An asparagine in a short loop, flanked by a glutamate and a threonine just past the end of a helix, is the landmark of this site on the Halobacterial output domain-containing protein from Halobacteria. The binder is an antibody Fv.

Target sequence: MTQTLEADSDGVCERIVMAVATLENTEPVELPPLFEAVDPDALTAAFETTESGAERTGRIAFPYAGYDVTVEFGDEPVVTVE

Starting design: VH: QVQLQESGPGLVKPSETLSLTCTVSGFSISDYMLHWVRQAPGKGLEWLGVIFNEDLTLYNTPFTSRLTISVDTSKNQFSLKLSSVTAADTAVYYCARIDGYNFGHWGQGTLVTVSS VL: EIVLTQSPDFQSVTPKEKVTITCRASQSFSKLLHWYQQKPDQSPKLLIKHASESVSGIPSRFSGSGSGTDFTLTINSLEAEDAATYYCQQSNENPITFGQGTKLEIK

Structure prediction before any mutation:
Amino acid sequence: MTQTLEADSDGVCERIVMAVATLENTEPVELPPLFEAVDPDALTAAFETTESGAERTGRIAFPYAGYDVTVEFGDEPVVTVE
Amino acid sequence: QVQLQESGPGLVKPSETLSLTCTVSGFSISDYMLHWVRQAPGKGLEWLGVIFNEDLTLYNTPFTSRLTISVDTSKNQFSLKLSSVTAADTAVYYCARIDGYNFGHWGQGTLVTVSS
Amino acid sequence: EIVLTQSPDFQSVTPKEKVTITCRASQSFSKLLHWYQQKPDQSPKLLIKHASESVSGIPSRFSGSGSGTDFTLTINSLEAEDAATYYCQQSNENPITFGQGTKLEIK
């Protein structure tokens, strides 16, 4: 089962946790802390503009709670949980 | 005091859309995973699907083409729409909230009969 | 999909007896199995969570045990008000599934 959601710098970490909680059918507090799987500051920073004002582009991928999480950022930012 | 209450028409004609609303109090629907579960007369419980954070949904496989769960956060309500109903969709429909891993809070249930 | 099979489907019981209801899973999982009581025309009520954990407000005569594939709900010293249908439910994987139910009636 896969969740795909649009992402932005506001709440990307919370949205990842919520997507996994939905796939697990459990409350977010029952999940392992996200910071054990990825640096949450790195995720938030990936959505910030460069000093020239350009959007950052790229991908961050990590395992979390038994799922493969991929964060793609840039023109059409998206989080995939599978 | 957490409360959930289902409302909607008790009779729906075959091929039409069954539409129900769950009104909640004592918590914000944005903060919890909210479910629909049904029970055909004399039968067991069947999980239909879940919505979390307004747009994260997961539907039980038989219903993926017919079921929509949505929210109205301004009214603290979430809804079920089930299209193309038949007599097999006659059931008591419950809304429920997961607490941890289990259904700790249930609505009272509402009977929907699909009949011409 | 995890199928939960309860036994028995129906039992007529005498007050003060010990009653045991079993739930067997088609796949092994740890303890994400929960028990509910449902009386006629009422919504289900949570009795036992995580196979064996008590729930506030539930009489101590209700207890649960098991792990893996075999789970048990026990009612020690049945009371007349315990006449109901009982369901097990797993939350180990989607879809969430329930057992078919066990109906207890009072003799």
């Amino acid at each position: 089962m896969t969740q795909t959601l649009e992402a932005d710098s506001d709440g990307v970490c919370e949205r990842i946790v919520m997507a996994v909680a939905t796939l697990e059918n459990t409350e977010p507090v029952e999940l392992p802390p996200l910071f054990e799987a990825v640096d949450p500051d790195a995720l938030t920073a990936a959505f910030e503009t460069t000093e020239s004002g350009a959007e950052r582009t790229g991908r961050i991928a990590f395992p979390y709670a038994g799922y493969d999480v991929t964060v793609e950022f840039g023109d059409e930012p998206v989080v995939t949980v599978e | 005091q957490v409360q959930l209450q289902e409302s909607g028409p008790g009779l729906v004609k075959p091929s039409e859309t069954l539409s129900l609303t769950c009104t909640v109090s004592g918590f914000s629907i944005s903060d919890y995973m909210l479910h629909w579960v049904r029970q055909a007369p004399g039968k067991g419980l069947e999980w239909l699907g879940v919505i979390f954070n307004e747009d994260l949904t997961l539907y039980n496989t038989p219903f993926t083409s017919r079921l929509t769960i949505s929210v109205d956060t301004s009214k603290n309500q979430f809804s079920l729409k089930l299209s193309s109903v038949t007599a097999a969709d006659t059931a008591v429909y419950y809304c429920a909230r997961i607490d941890g891993y289990n259904f700790g809070h249930w609505g009272q249930g509402t009977l929907v009969t699909v009949s011409s | 999909e995890i199928v939960l099979t309860q036994s028995p489907d129906f039992q007529s019981v005498t007050p003060k007896e010990k009653v045991t209801i079993t739930c067997r899973a088609s796949q092994s999982f740890s303890k994400l199995l929960h028990w509910y009581q449902q009386k006629p025309d009422q919504s289900p009520k949570l009795l036992i969570k995580h196979a064996s954990e008590s729930v506030s407000g539930i009489p101590s005569r209700f207890s649960g045990s098991g792990s893996g594939t075999d789970f048990t709900l026990t009612i020690n010293s049945l009371e007349a008000e315990d006449a109901a249908t009982y369901y097990c439910q797993q939350s180990n994987e989607n879809p969430i599934t329930f057992g078919q139910g066990t109906k207890l009636e009072i003799k």

Binder residues are marked HC (heavy chain) or LC (light chain), and unmarked residues belong to the target. Numbering is sequential along each chain. Every structure and outcome here is computed, not measured. The starting design, which has no reliable modelled placement on the target, begins as the best design so far.

Problem. Can you tell whether HC N53Q/L56K/D99E improves or worsens binding?

Solution. It worsens predicted binding, and the starting design stays. The mutations lengthen an amide and add a positive charge in CDR-H2, and lengthen an acid in CDR-H3. Neither design docks convincingly, so contacts cannot explain the difference.

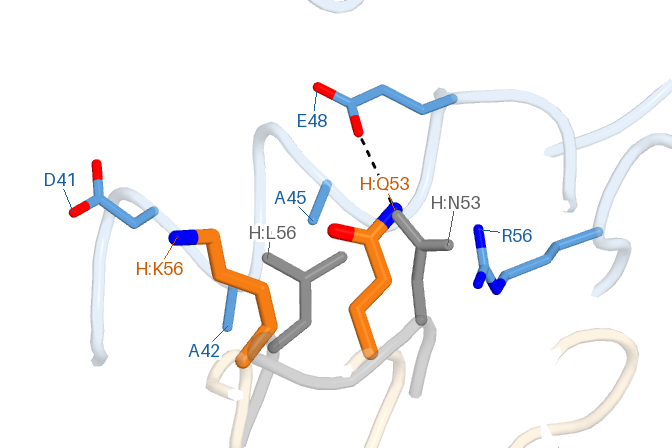
HC L56K and N53Q, with the old binder laid onto the new pose, showing old side chains in gray, new ones in orange, and target Asp41, Ala42, Ala45, Glu48 and Arg56 in blue. Here and below, any dashes link polar atoms that lie close in one sampled model; the text goes by what most predictions agree on, which may be fewer bonds.

Problem. Does HC Y101R, in CDR-H3, leave binding unchanged?

Solution. No, predicted binding goes up, and the mutation is kept. The binder now has a defined placement, with HC Arg101 forming a salt bridge to Glu24 and resting against Thr26. A positive charge, which tyrosine lacks, probably anchors the loop at this acidic end of the helix.

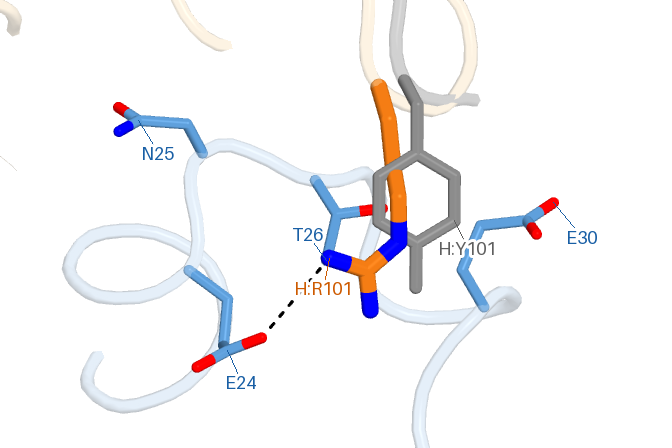
HC Y101R with target Glu24, Asn25, Thr26 and Glu30.

Problem. Would you keep the CDR-H2 variant HC N53G or drop it?

Solution. Keep it; modelled binding improves. HC Asn53 lies against Met18, which glycine only grazes, but nearby HC Leu56 gains contact with Ala19. Removing the side chain may let the loop settle more comfortably against the helix.

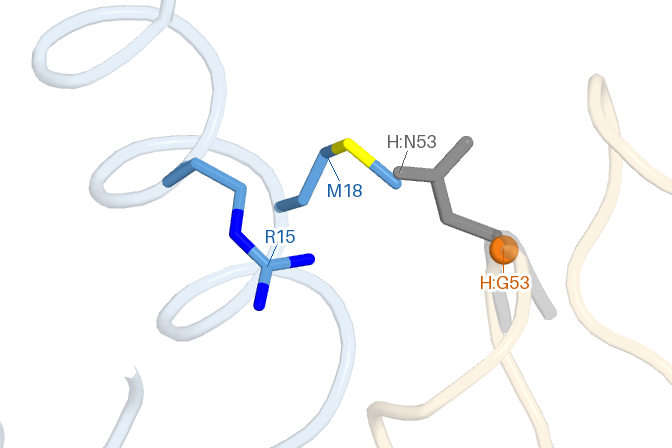
HC N53G with target Arg15 and Met18.

Problem. Predict the effect of HC D55S on complex formation.

Solution. Complex formation is predicted to be disfavoured, so aspartate stays. In CDR-H2, HC Asp55 makes a salt bridge with Arg15, whereas the shorter, neutral serine finds no lasting partner. The lost charge pair is the likely cost.

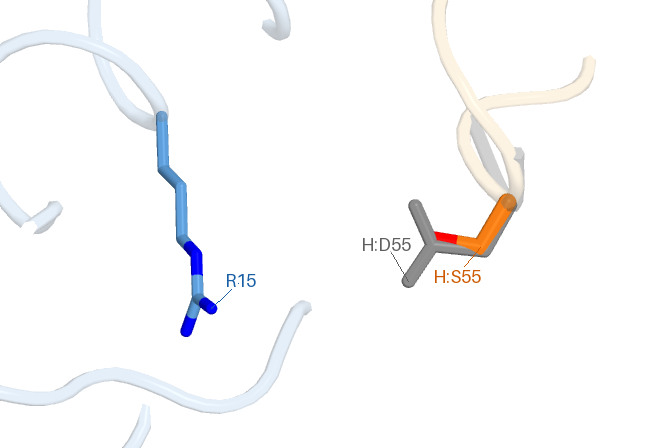
HC D55S with target Arg15.

Problem. Can HC Y32F be regarded as beneficial for engaging the target?

Solution. No, it is predicted to be about neutral and is not adopted. Either ring at this CDR-H1 position only brushes Glu27, which suggests that the tyrosine hydroxyl contributes little.

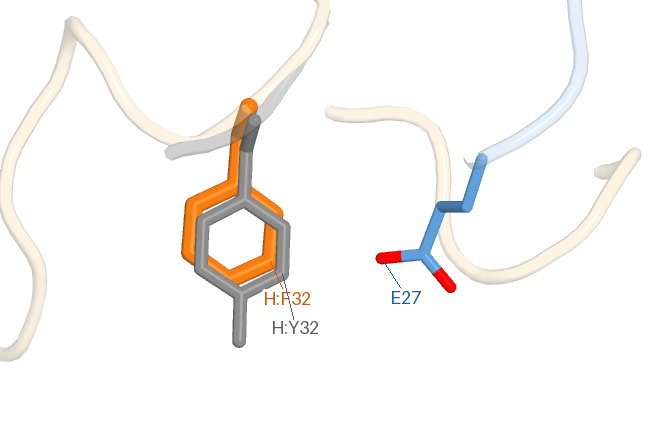
HC Y32F with target Glu27.

Problem. Does HC F52D, in CDR-H2, improve or worsen binding?

Solution. Neither; it looks neutral in the prediction, and phenylalanine stays. HC Phe52 covers a nonpolar patch of Met18, Ala21 and Pro28. Aspartate still touches Met18, contacts and hydrogen-bonds to Thr22, and forms a salt bridge with Arg15, while HC Asp55 loses its own.

The neighbours adjust too: HC Met33 trades Asn25 and Thr26 for Thr22, HC Val50 reaches Thr22, and HC Tyr32 leans on Glu27. Gains and losses appear to cancel, with the new salt bridge merely replacing an old one.

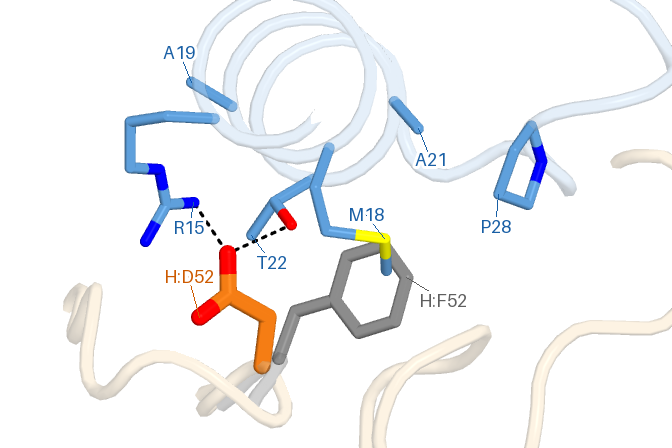
HC F52D with target Arg15, Met18, Ala21, Thr22 and Pro28.

Problem. Does HC L56I leave binding unchanged?

Solution. No, computed binding rises, making this the best design so far. Both side chains sit against Leu5 and Met18, but isoleucine contacts Thr22 in place of Ala19, and HC Met33 loses touch with Asn25. Branching nearer the backbone may give this CDR-H2 residue a better fit to the helix.

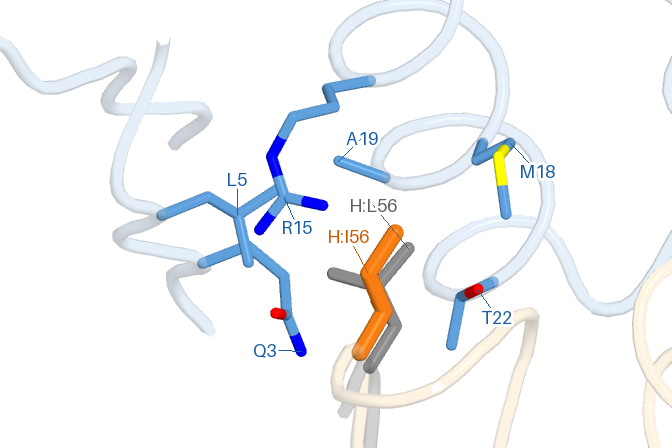
HC L56I with target Leu5, Met18, Ala19 and Thr22.

Problem. Would you keep or drop LC S91G, in CDR-L3?

Solution. Drop it; predicted binding suffers. Serine and glycine both just skim Glu24 and Asn25, and the changes lie elsewhere. HC Met33 gains Thr22 and Asn25, and LC Asn94 gains a hydrogen bond to the Thr22 backbone. However, HC Phe52 loses Ala21, and the HC Gly100 backbone loses hydrogen bonds to Thr26 and Glu27. In this design, the looser hold of CDR-H3 seems to outweigh the gains.

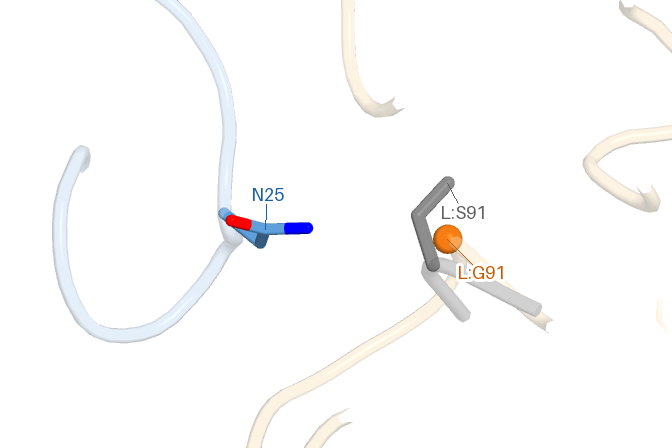
LC S91G with target Asn25.

Problem. Predict how HC D99E/N102P together with LC S91G affects complex formation.

Solution. Complex formation is predicted to be favoured, and all three mutations are carried forward. HC Asp99 holds its negative charge close to Glu27, whereas glutamate makes only glancing contact, possibly easing repulsion. HC position 102 has no persistent target contact before or after, though proline may stiffen CDR-H3. The LC Gly91 backbone now hydrogen-bonds to Asn25. Nearby, HC Ile98 gains contact with Thr26 and Glu27, while HC Arg101 loses a hydrogen bond to Thr26.

No single mutation can take the credit. Since LC S91G fares worse alone, either its companions outweigh it or they change its effect.

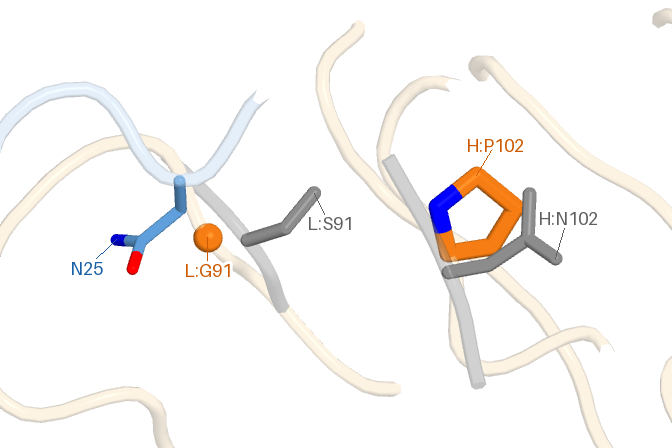
LC S91G and HC N102P with target Asn25.

Problem. Can HC G100R be regarded as beneficial for engaging the target?

Solution. No, it is predicted to be detrimental, and glycine stays. Arginine preserves the backbone hydrogen bonds to Thr26 and Glu27 and adds packing and a salt bridge with Glu30, so the contacts do not explain the result. Perhaps CDR-H3 needs glycine's backbone freedom here.

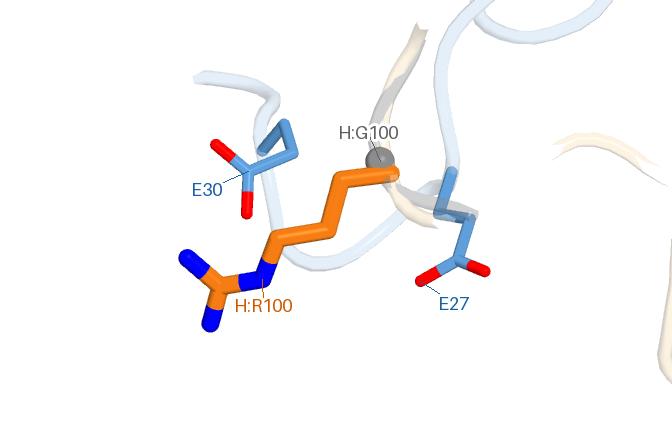
HC G100R with target Glu27 and Glu30.

Problem. Can you tell whether HC R101Y improves or worsens binding?

Solution. It greatly worsens predicted binding and is discarded. HC Arg101 holds Glu24 by both a salt bridge and a hydrogen bond to its backbone, and lies along Thr26. With tyrosine, the binder can no longer be placed reliably. The other accumulated mutations apparently cannot make up for this charged anchor.

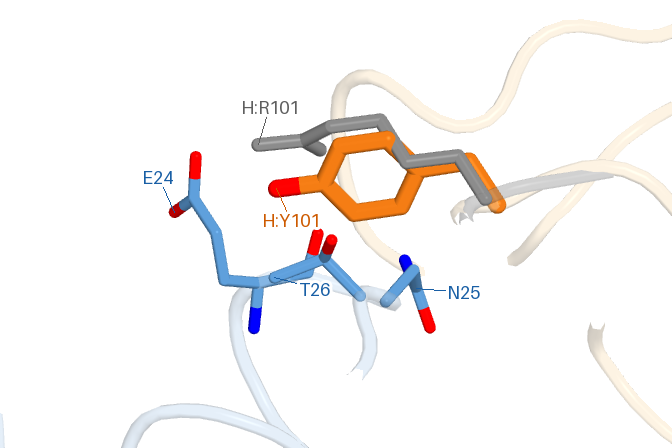
HC R101Y, with the variant laid onto the earlier design's pose, beside target Glu24, Asn25 and Thr26.

Problem. Does HC I56P/I98T/R101P leave binding unchanged?

Solution. No, modelled binding falls sharply, and the variant is dropped. It replaces HC Ile56 on Leu5, Met18 and Thr22, HC Ile98 on Thr26 and Glu27, and HC Arg101 at Glu24, and no dependable docking remains. Losing the arginine could be enough, as the previous variant suggests, but prolines may also distort the loops, and threonine offers less nonpolar surface.

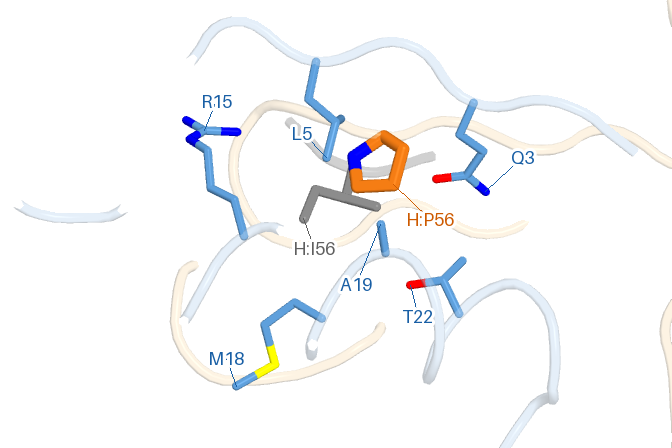
HC I56P with target Leu5, Met18, Ala19 and Thr22.

Problem. Would you keep the HC M33S/D55E/G100L variant or drop it?

Solution. Drop it; binding is expected to suffer badly. In CDR-H1, HC Met33 spans Ala21, Thr22, Thr26 and Glu27, while serine holds none of them. HC Leu100 rests against Glu27 and Glu30 but lacks glycine's backbone hydrogen bonds. HC Glu55 retains the salt bridge to Arg15. Elsewhere, HC Ile56 gains Ala19 and LC Gly91 loses its bond to Asn25. HC M33S and G100L are the likelier causes, though neither is tested alone.

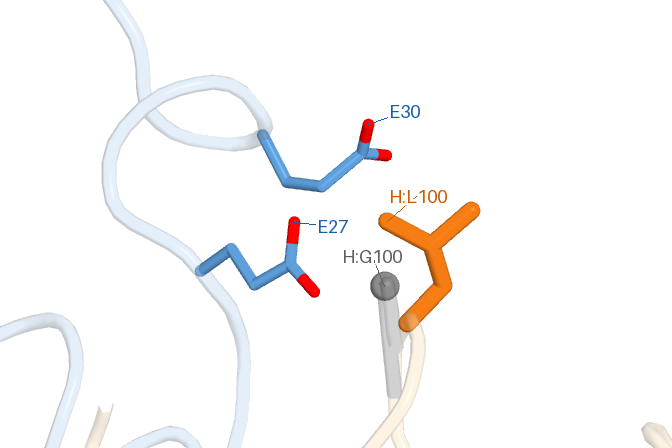
HC G100L with target Glu27 and Glu30.

Problem. Predict the effect of HC L58V with LC G91A/I96V on complex formation.

Solution. Complex formation is predicted to be disfavoured, and the best design so far stands. In CDR-H2, HC Val58 keeps leucine's contacts with Met1 and Thr22 but misses Leu23. In CDR-L3, LC Ala91 touches Asn25 without glycine's backbone hydrogen bond, and LC Val96 scarcely reaches Asn25, which isoleucine presses against. Several small losses of fit plausibly add up.

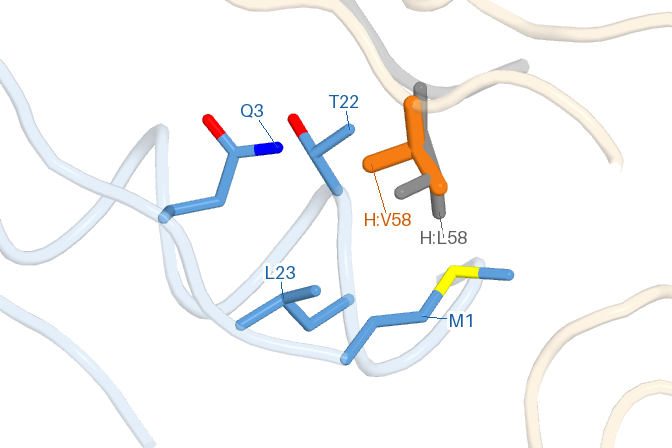
HC L58V with target Met1, Gln3, Thr22 and Leu23.

Problem. Can LC N94D, in CDR-L3, be regarded as beneficial?

Solution. No, it is predicted to be strongly detrimental, so asparagine stays. LC Asn94 lies against Met1 and hydrogen-bonds to Asn25 and the Leu23 backbone. With aspartate, the binder's placement becomes uncertain. Although similar in shape, a carboxylate cannot donate hydrogen bonds as an amide does, and its charge is probably unwelcome near this acidic stretch.

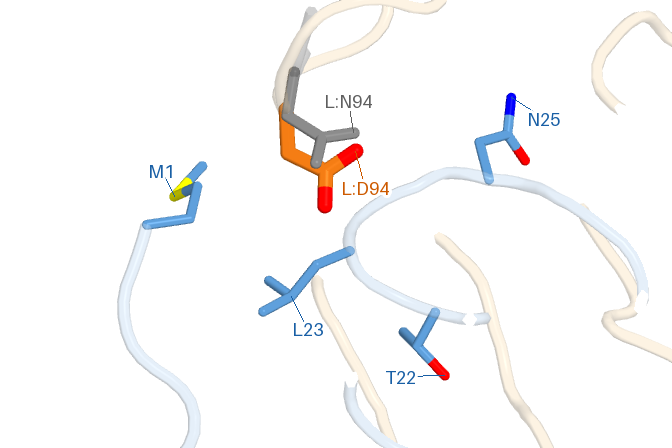
LC N94D with target Met1, Thr22, Leu23 and Asn25.

The best design overall carries HC N53G/L56I/D99E/Y101R/N102P and LC S91G. Its predicted binding is far better than that of the starting design, and its interface is modelled with confidence.

Final design: VH: QVQLQESGPGLVKPSETLSLTCTVSGFSISDYMLHWVRQAPGKGLEWLGVIFGEDITLYNTPFTSRLTISVDTSKNQFSLKLSSVTAADTAVYYCARIEGRPFGHWGQGTLVTVSS VL: EIVLTQSPDFQSVTPKEKVTITCRASQSFSKLLHWYQQKPDQSPKLLIKHASESVSGIPSRFSGSGSGTDFTLTINSLEAEDAATYYCQQGNENPITFGQGTKLEIK

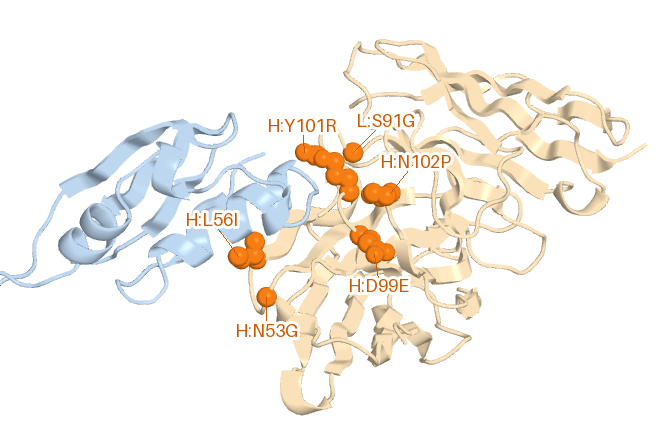
The whole final complex, with the target in pale blue, the binder in pale orange, and side chains that differ from the start as orange spheres.

Against this target, the predictions favour complementary charges at both ends of the helix: arginine at HC 101 for Glu24, and an acid for Arg15, supplied here by HC Asp55. Along the helix and its surroundings, they favour sizeable nonpolar side chains, namely HC Met33, Ile56, Leu58 and Ile98, although much of that evidence comes from combined mutations. HC 52 accepts phenylalanine or aspartate, and glycine suits HC 53.

At the target loop from Asn25 to Glu27, they favour a close, hydrogen-bonded fit, made by the backbones of HC Gly100 and LC Gly91 and the neutral amide of LC Asn94, with LC Ile96 against Asn25. Glycine at LC 91 is supported only alongside HC D99E/N102P. The predictions argue against replacing HC Arg101, leaving Arg15 without an acidic partner, adding bulk at HC 100, or putting a negative charge at LC 94.